The target was small nuclear ribonucleoprotein G from a stramenopile, one of the Sm proteins of the spliceosome. The site lay mostly on its beta strands, where hydrophobic side chains mix with charged and polar ones.

Target sequence: MPKVVGPDLKRYMDKRLSLKLNGNRKVSGVLRGYDQFMNVTLDEAIEEVSTTENNKIGMVVIRGNSIVQFECLEKL

The binder was a 116-residue nanobody, which started as: QLQLVESGGGLVQAGGSLRLSCTASGSTDSMGWFRQGPGKEREFVAYIFTSSGSTYYADSVKGRFTISRDNAKNTLYLQMNSLKSEDTAVYYCAAGATEDDLLMVWGKGTRVTVSS

A model of the two together, with the target as the first chain:
Amino acid sequence: MPKVVGPDLKRYMDKRLSLKLNGNRKVSGVLRGYDQFMNVTLDEAIEEVSTTENNKIGMVVIRGNSIVQFECLEKL
Amino acid sequence: QLQLVESGGGLVQAGGSLRLSCTASGSTDSMGWFRQGPGKEREFVAYIFTSSGSTYYADSVKGRFTISRDNAKNTLYLQMNSLKSEDTAVYYCAAGATEDDLLMVWGKGTRVTVSS
Repeated sequence: MPKVVGPDLKRYMDKRLSLKLNGNRKVSGVLRGYDQFMNVTLDEAIEEVSTTENNKIGMVVIRGNSIVQFECLEKL
Repeated sequence: QLQLVESGGGLVQAGGSLRLSCTASGSTDSMGWFRQGPGKEREFVAYIFTSSGSTYYADSVKGRFTISRDNAKNTLYLQMNSLKSEDTAVYYCAAGATEDDLLMVWGKGTRVTVSS
């Protein structure tokens, strides 16, 4: 069985999301893929290192068990 | 430590086909292909999640490229059809790093050149 039961991510495909991760890390990016374990791929990803410092990190894969919270930055 | 080794690159005429392979040294939850063309930034090509088999493609390759995986061999494939000169790039296999959610493990790349 999956360890994490999350929201239906299909509605957020190709939308920019903001994710809060373990360790108080924050990343935003365009959702390009996901699976039933909430593993996701984000394109055009930006890590918010501080309120004044961002890192462009390109395409990343975020493990579902690292996601504390997400929000969609665009209207559905 | 996870290692990724690509193969299958080469010179091909426009309209032709090529199949890339990437062998992983251990299990992965997901893998994908990226590419870097001359003078360009590295860009996403295709991605696959191992358990679900779900696949995702960049718009520029949809309908022409097919990603697949042989789980028994820990091997990722990219079938590239109807190749265009703009597909010329070094193609990289990638997977998420085990030590940092925001890092990717990369192969060394395999060069694809599409001549007109």

Numbering runs sequentially along each chain and follows no antibody scheme. The structures were generated by a model and the binding effects predicted by assessing those interfaces, so nothing was measured.

At the outset, the binder's Tyr47, Phe49, Ser52 and Tyr56 lay around the target stretch from Arg32 to Thr41, while its Phe34 and Phe44 rested on target Met59. From the binder's CDR3 loop, Asp100 and Asp101 paired with target Arg25 and Arg63 respectively, and Leu102 and Met104 touched largely hydrophobic surfaces. Each round edited the best design so far, called the parent sequence here.

Round 1 put lysine in place of Asp100, and this form of the binder was predicted to grip the target less tightly. The aspartate had made a salt bridge with target Arg25, whereas the variant could not be placed reliably. Setting a positive charge opposite an arginine was the likely problem. Asp100 stayed.

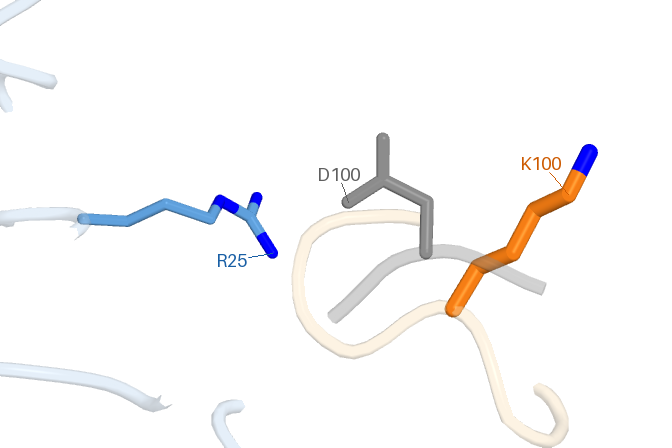
Lysine (new side chain, orange) in place of Asp100 (old side chain, gray), with target Arg25 (blue). These views use one predicted model apiece and draw its polar contacts as dashes; the text follows the consensus of the predictions, so the two can differ.

In round 2, modeling suggested that with aspartate in place of Ser52 the binder gained a great deal of affinity. The serine had rested against target Asp35, but the aspartate formed a salt bridge with target Arg63, and the pose shifted. Binder Phe44 moved from target Met59 to Thr41 and Val61, binder Phe49 traded target Tyr34 for Arg63, and binder Tyr47 left target Thr41. The new charge pair plausibly anchored this arrangement. Asp52 was carried forward.

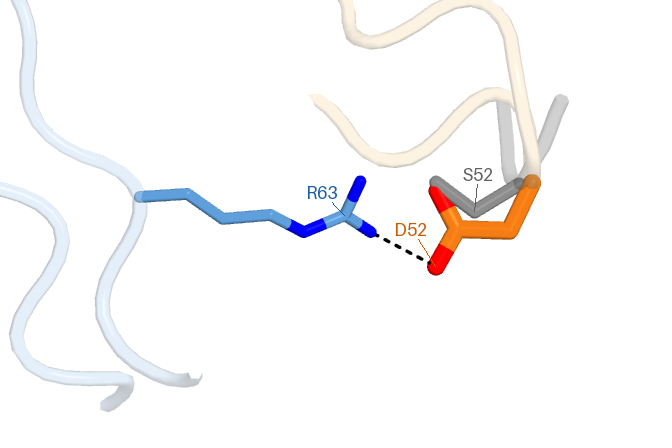
Aspartate in place of Ser52 near target Arg63, with the old binder laid onto the new pose.

Once round 3 introduced serine in place of Phe49, the predicted interaction weakened sharply. The ring had lain against target Asn39, Val61 and Arg63, and without it no dependable pose emerged. Serine was probably too small and polar to cover that surface. The parent sequence was unchanged.

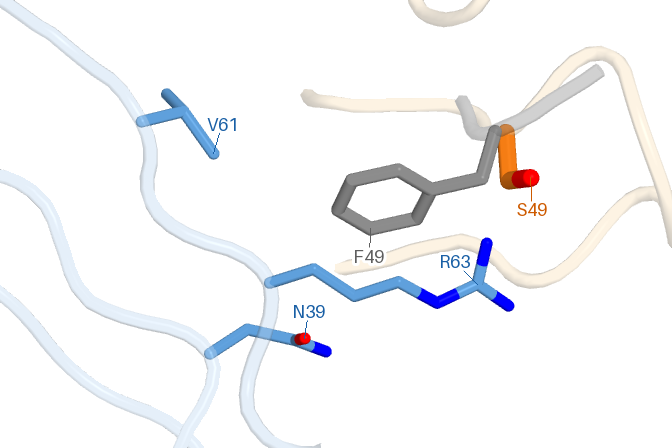
Serine in place of Phe49, laid onto the earlier pose, with target Asn39, Val61 and Arg63.

The round 4 form, with glutamate in place of Leu103, was predicted to hold the target more tightly. Both side chains touched target Ile57, so the contacts did not explain the gain. Glu103 joined Asp52 in the parent sequence.

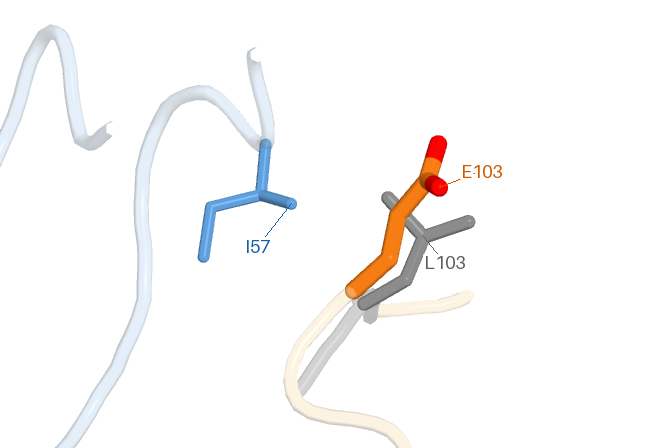
Glutamate in place of Leu103, with target Ile57.

With threonine in place of Tyr56 in round 5, modeling suggested that the binder lost much of its affinity. By now the tyrosine lay against target Tyr34, Asp35, Asn39, Val40 and Val61. It also hydrogen bonded to the target backbone at Gly33, Tyr34 and Thr41, and to the Thr41 side chain. Threonine touched only target Arg32 and Gly33, suggesting that a hydroxyl was of little use without the ring's reach. The edit was dropped.

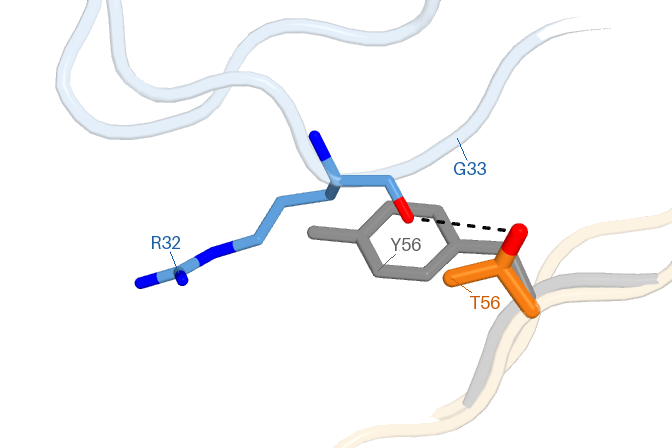
Threonine in place of Tyr56 near target Arg32 and Gly33, with the old binder laid onto the new pose.

When round 6 brought in asparagine in place of Tyr56, the computed interaction became far weaker. Asparagine can donate and accept hydrogen bonds, yet it reproduced none of the tyrosine's and merely touched target Gly33. Binder Asp52 also ended up near target Asp35, a potentially repulsive pairing. Tyr56 stayed.

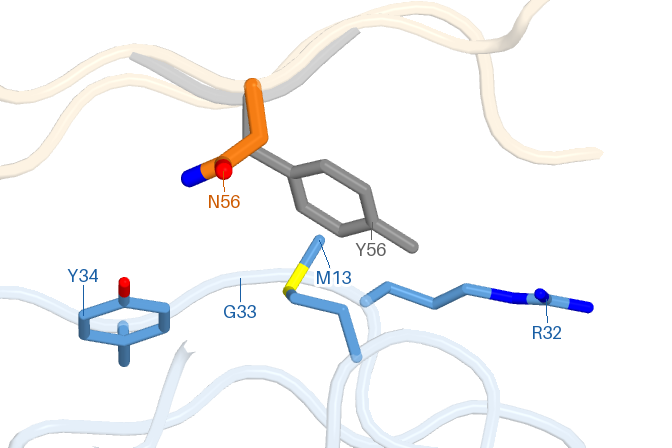
Asparagine in place of Tyr56, overlaid in the new pose, with target Met13, Arg32, Gly33 and Tyr34.

Round 7 put arginine in place of Leu102, giving a form expected to grip far less tightly. The leucine had nestled among target Leu21, Val27, Glu47 and Ile57, while arginine contacted target Ile62 instead. Despite its glutamate, that mostly hydrophobic patch apparently did not suit a long, charged side chain. The parent sequence kept its leucine.

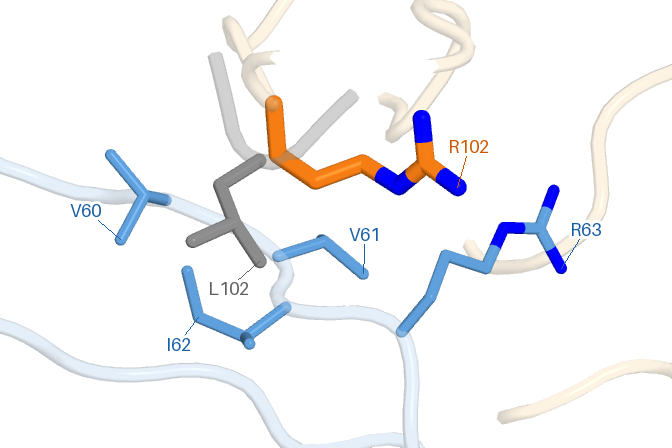
Arginine in place of Leu102, overlaid in the new pose, with target Val60, Val61, Ile62 and Arg63.

For valine in place of Leu102, in round 8, modeling suggested a large loss of affinity. Valine met target Arg25 and Ile62 and missed the leucine's patch. New contacts from binder Asp29 to target Arg63 and from binder Met104 to target Met59 did not compensate. Valine is hydrophobic too, but shorter and branched nearer the backbone, so reach and shape probably mattered. The edit was discarded.

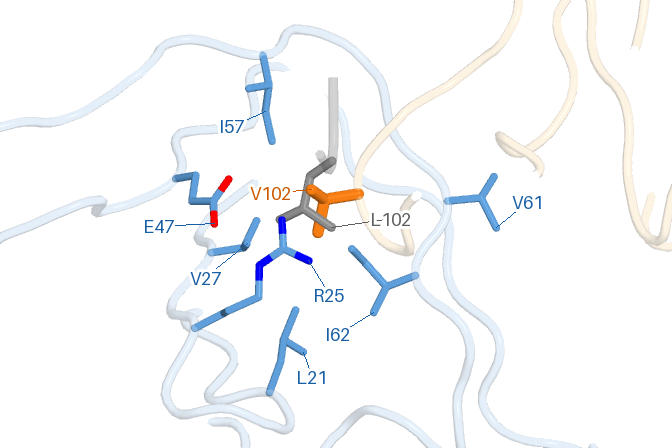
Valine in place of Leu102, with target Leu21, Arg25, Val27, Glu47, Ile57 and Ile62.

Once arginine stood in place of Phe49 in round 9, the predicted interaction weakened greatly. The modeled pose was too uncertain to read contacts from. The phenyl ring had leaned on target Asn39, Val61 and Arg63, so arginine presumably sacrificed that fit while bringing like charges together. Phe49 remained.

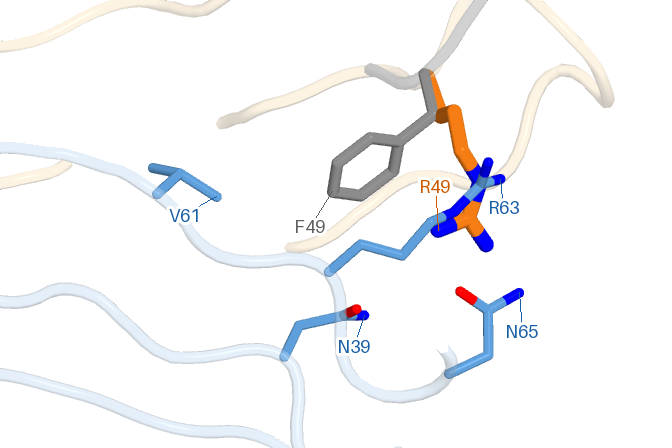
Arginine in place of Phe49, laid onto the earlier pose, with target Asn39, Val61, Arg63 and Asn65.

The round 10 form, with isoleucine in place of Tyr56, was computed to grip less tightly. Isoleucine covered target Gly33, Tyr34, Asp35, Asn39 and Val40 but made none of the tyrosine's hydrogen bonds. The pose shifted, and binder Leu102 came away from target Leu21 and Val27. Hydrophobic bulk seemed to do only part of the tyrosine's job, and the parent sequence stood.

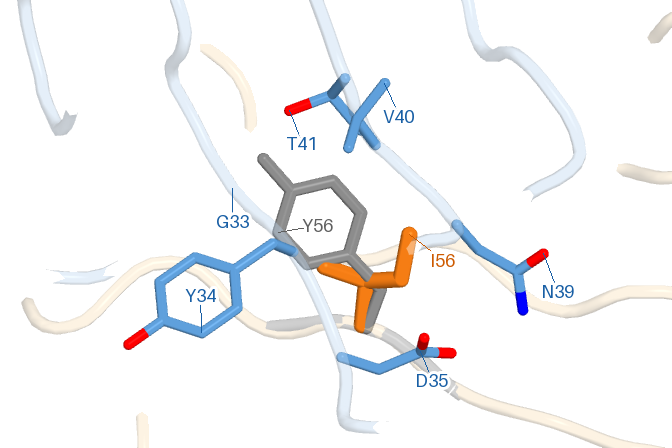
Isoleucine in place of Tyr56, overlaid in the new pose, with target Gly33 to Asp35 and Asn39 to Thr41.

Round 11 restored serine in place of Asp52, and modeling suggested that affinity fell steeply. The salt bridge to target Arg63 gave way to a glancing contact with target Asp35. This mirrored round 2, now with Glu103 present, and supported the charge pair as the source of that gain. Asp52 was retained.

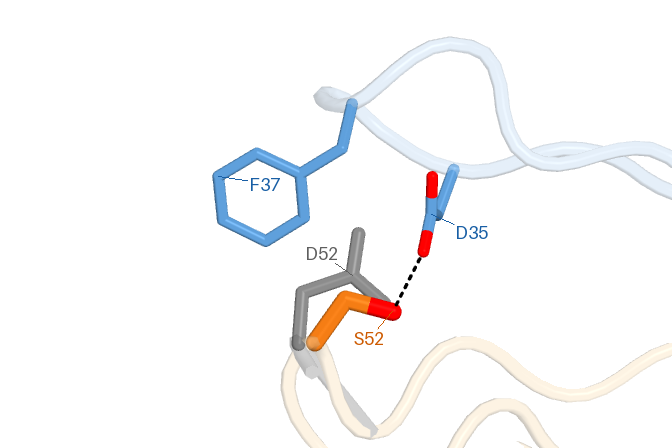
Serine in place of Asp52, overlaid in the new pose, with target Asp35 and Phe37.

After round 12 introduced tyrosine in place of Asp52, the modeled interaction was much weaker. Tyrosine rested on target Gln36 and offered no charge to target Arg63. Binder Asp29 picked up a salt bridge to that arginine, but a bridge from elsewhere was apparently no substitute. The edit was not kept.

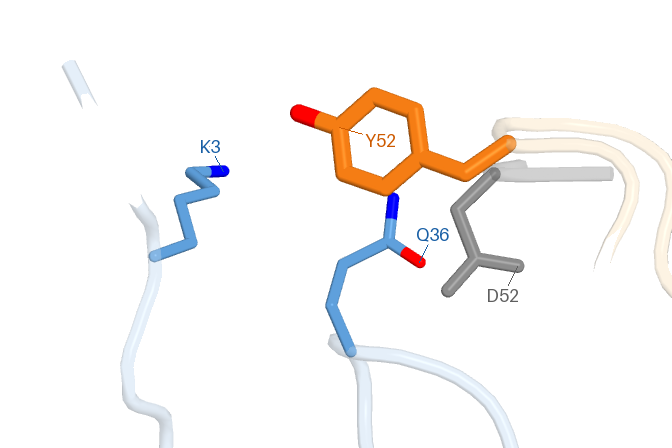
Tyrosine in place of Asp52, overlaid in the new pose, with target Lys3 and Gln36.

Round 13 put lysine in place of Gly96, and this form was predicted to grip far more tightly. The glycine, near the start of CDR3, had made no consistent contact, whereas lysine hydrogen bonded to the backbone of target Val61. That bond may explain the gain, though replacing a flexible glycine could also have steadied the loop. Lys96 entered the parent sequence alongside Asp52 and Glu103.

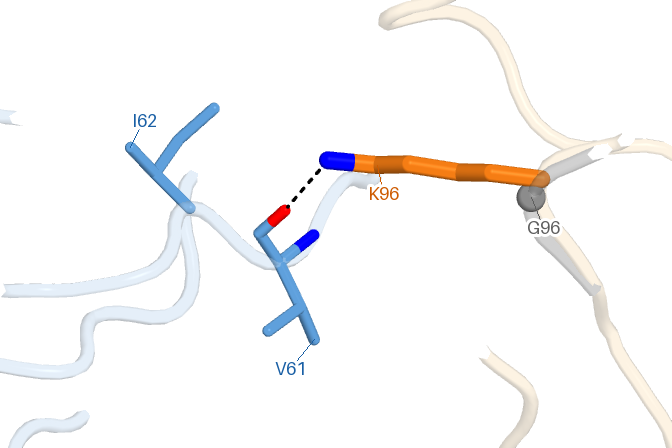
Lysine in place of Gly96, with target Val61 and Ile62.

In round 14, modeling suggested that with isoleucine in place of Met104 the binder lost affinity. Either residue touched target Val60, but binder Lys96 lost its hydrogen bond to target Val61, and binder Glu103 and Trp106 parted from target Ile57 and Met59 respectively. The stiffer, branched isoleucine may have disturbed the surrounding loop. Met104 stayed.

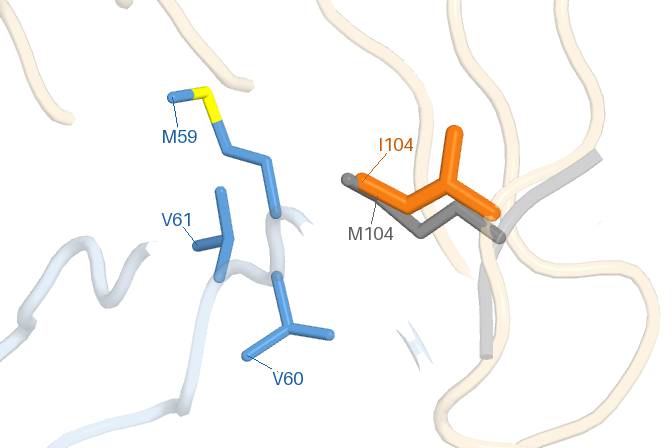
Isoleucine in place of Met104, with target Met59, Val60 and Val61.

Once round 15 set arginine in place of Tyr56, the predicted interaction weakened severely. Arginine lay along target Gly33, Tyr34 and Asp35 without the tyrosine's hydrogen bonds. Binder Phe44, Ser54 and Trp106 also lost their respective contacts with target Val61, Arg63 and Met59. A long, flexible donor apparently could not imitate the rigid ring, and the edit was dropped.

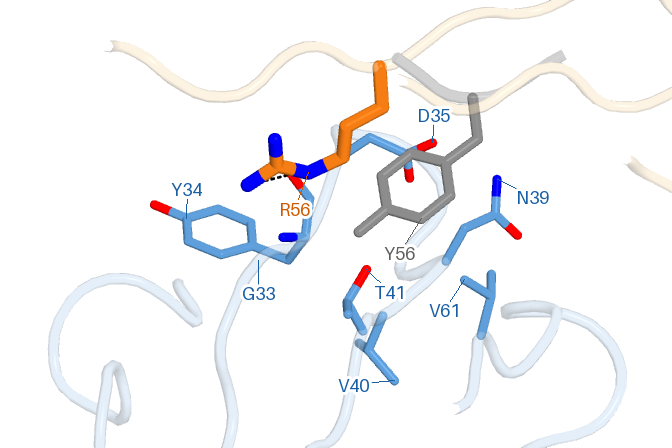
Arginine in place of Tyr56, with target Gly33 to Asp35, Asn39 to Thr41, and Val61.

The round 16 form, with glutamate in place of Asp52, was expected to grip about as tightly as the parent sequence. The salt bridge to target Arg63 survived. That arginine lost hydrogen bonds from binder Ser51 and Ser54 but gained a bridge from binder Asp29, while binder Phe44 moved from target Val61 to Arg32 and Gly33. Charge seemed to matter more here than exact length. With no clear gain, Asp52 stayed.

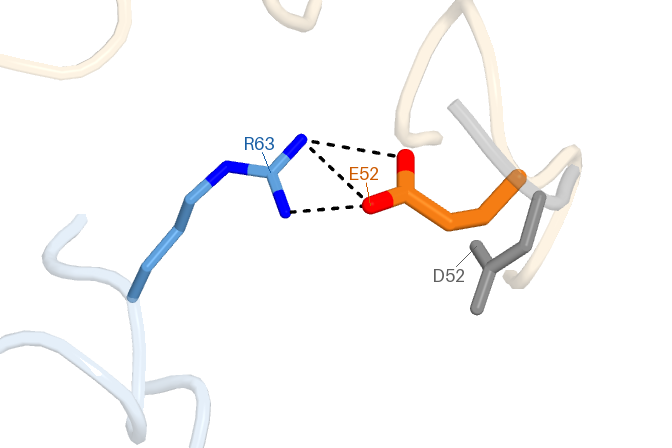
Glutamate in place of Asp52, overlaid in the new pose, with target Arg63.

With glutamate in place of Tyr56 in round 17, modeling suggested a large drop in affinity. Glutamate kept a hydrogen bond to the backbone of target Tyr34 but sat close to target Asp35, where repulsion probably added to the cost of losing the ring. Binder Glu41 likewise approached target Glu44, and binder Phe44, Ser51 and Leu102 lost their respective contacts with target Val61, Arg63 and Leu21. The parent sequence was unchanged.

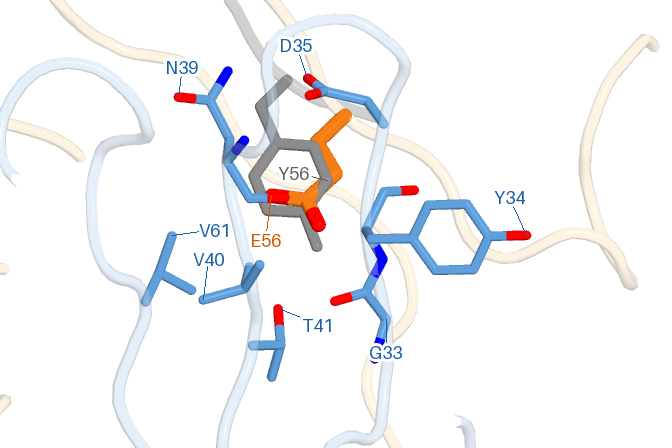
Glutamate in place of Tyr56, with target Gly33 to Asp35, Asn39 to Thr41, and Val61.

When round 18 introduced glutamine in place of Asp52, the computed interaction weakened greatly. Glutamine touched target Phe37 and hydrogen bonded to target Asn39, giving up the salt bridge to target Arg63. It is nearly the same shape as glutamate, and the contact changes elsewhere matched those of round 16, which pointed strongly to the missing negative charge as the cause. The edit was discarded.

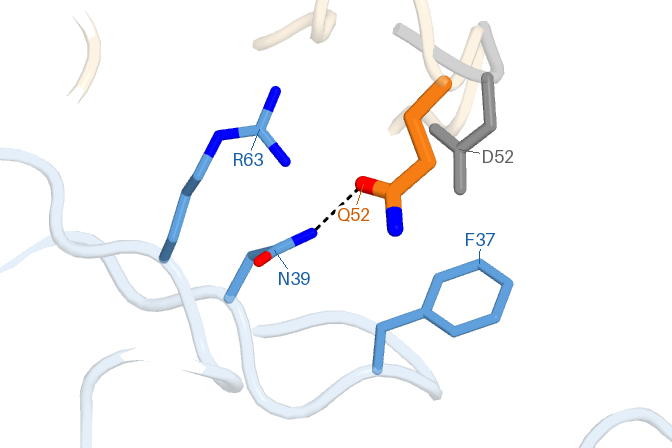
Glutamine in place of Asp52, overlaid in the new pose, with target Phe37, Asn39 and Arg63.

Round 19 put alanine in place of Tyr56, giving a form predicted to grip far less tightly. Of the tyrosine's network, only contact with target Asp35 remained. Binder Phe44 and Phe49 left target Val61, and binder Ser51 lost its bond to target Arg63, although binder Phe34 reached target Thr41. The tyrosine may therefore have helped seat its neighbors too. It was kept.

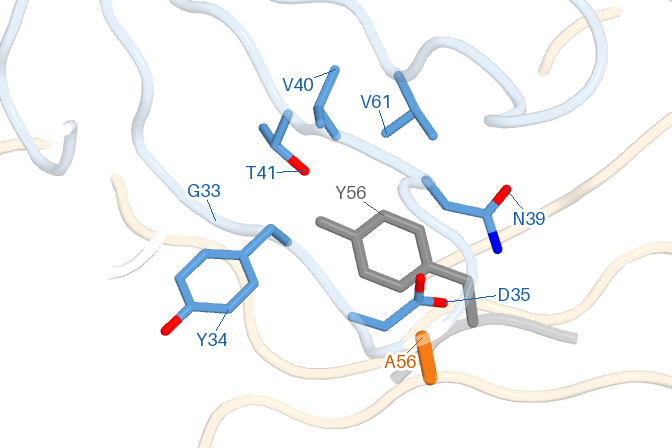
Alanine in place of Tyr56, with target Gly33 to Asp35, Asn39 to Thr41, and Val61.

The best design overall came from round 13, with aspartate in place of Ser52, lysine in place of Gly96 and glutamate in place of Leu103. It was predicted to bind far better than the starting design, and its interface was modeled with confidence.

Final sequence: QLQLVESGGGLVQAGGSLRLSCTASGSTDSMGWFRQGPGKEREFVAYIFTSDGSTYYADSVKGRFTISRDNAKNTLYLQMNSLKSEDTAVYYCAAKATEDDLEMVWGKGTRVTVSS

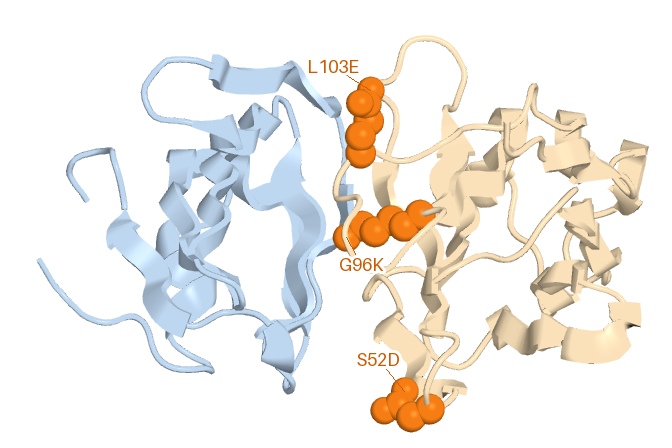
The whole final complex, with the target in pale blue, the binder in pale orange and the side chains that differ from the start as orange spheres.

For a binder to this site, the predictions favored a negative charge at binder position 52, facing target Arg63. Aspartate and glutamate did about equally well, while serine, tyrosine and glutamine fared far worse. They also favored tyrosine at binder position 56, where it combined broad contact with hydrogen bonds to the target's strand backbone. Every replacement tried there lowered predicted affinity, isoleucine the least.

The favored hydrophobic residues were binder Phe49 against target Asn39, Val61 and Arg63, binder Leu102 against target Leu21 and Val27, and binder Met104 against target Val60. Elsewhere in CDR3, the predictions preferred lysine at 96, within reach of the target backbone at Val61, and glutamate at 103, for reasons the contacts left open.

On the binder, the predictions argued against lysine at 100 near target Arg25, serine or arginine at 49, and arginine at 102. Even the conservative-looking valine at 102 and isoleucine at 104 cost predicted affinity, suggesting that this target's hydrophobic patches call for side chains of a matching length and shape.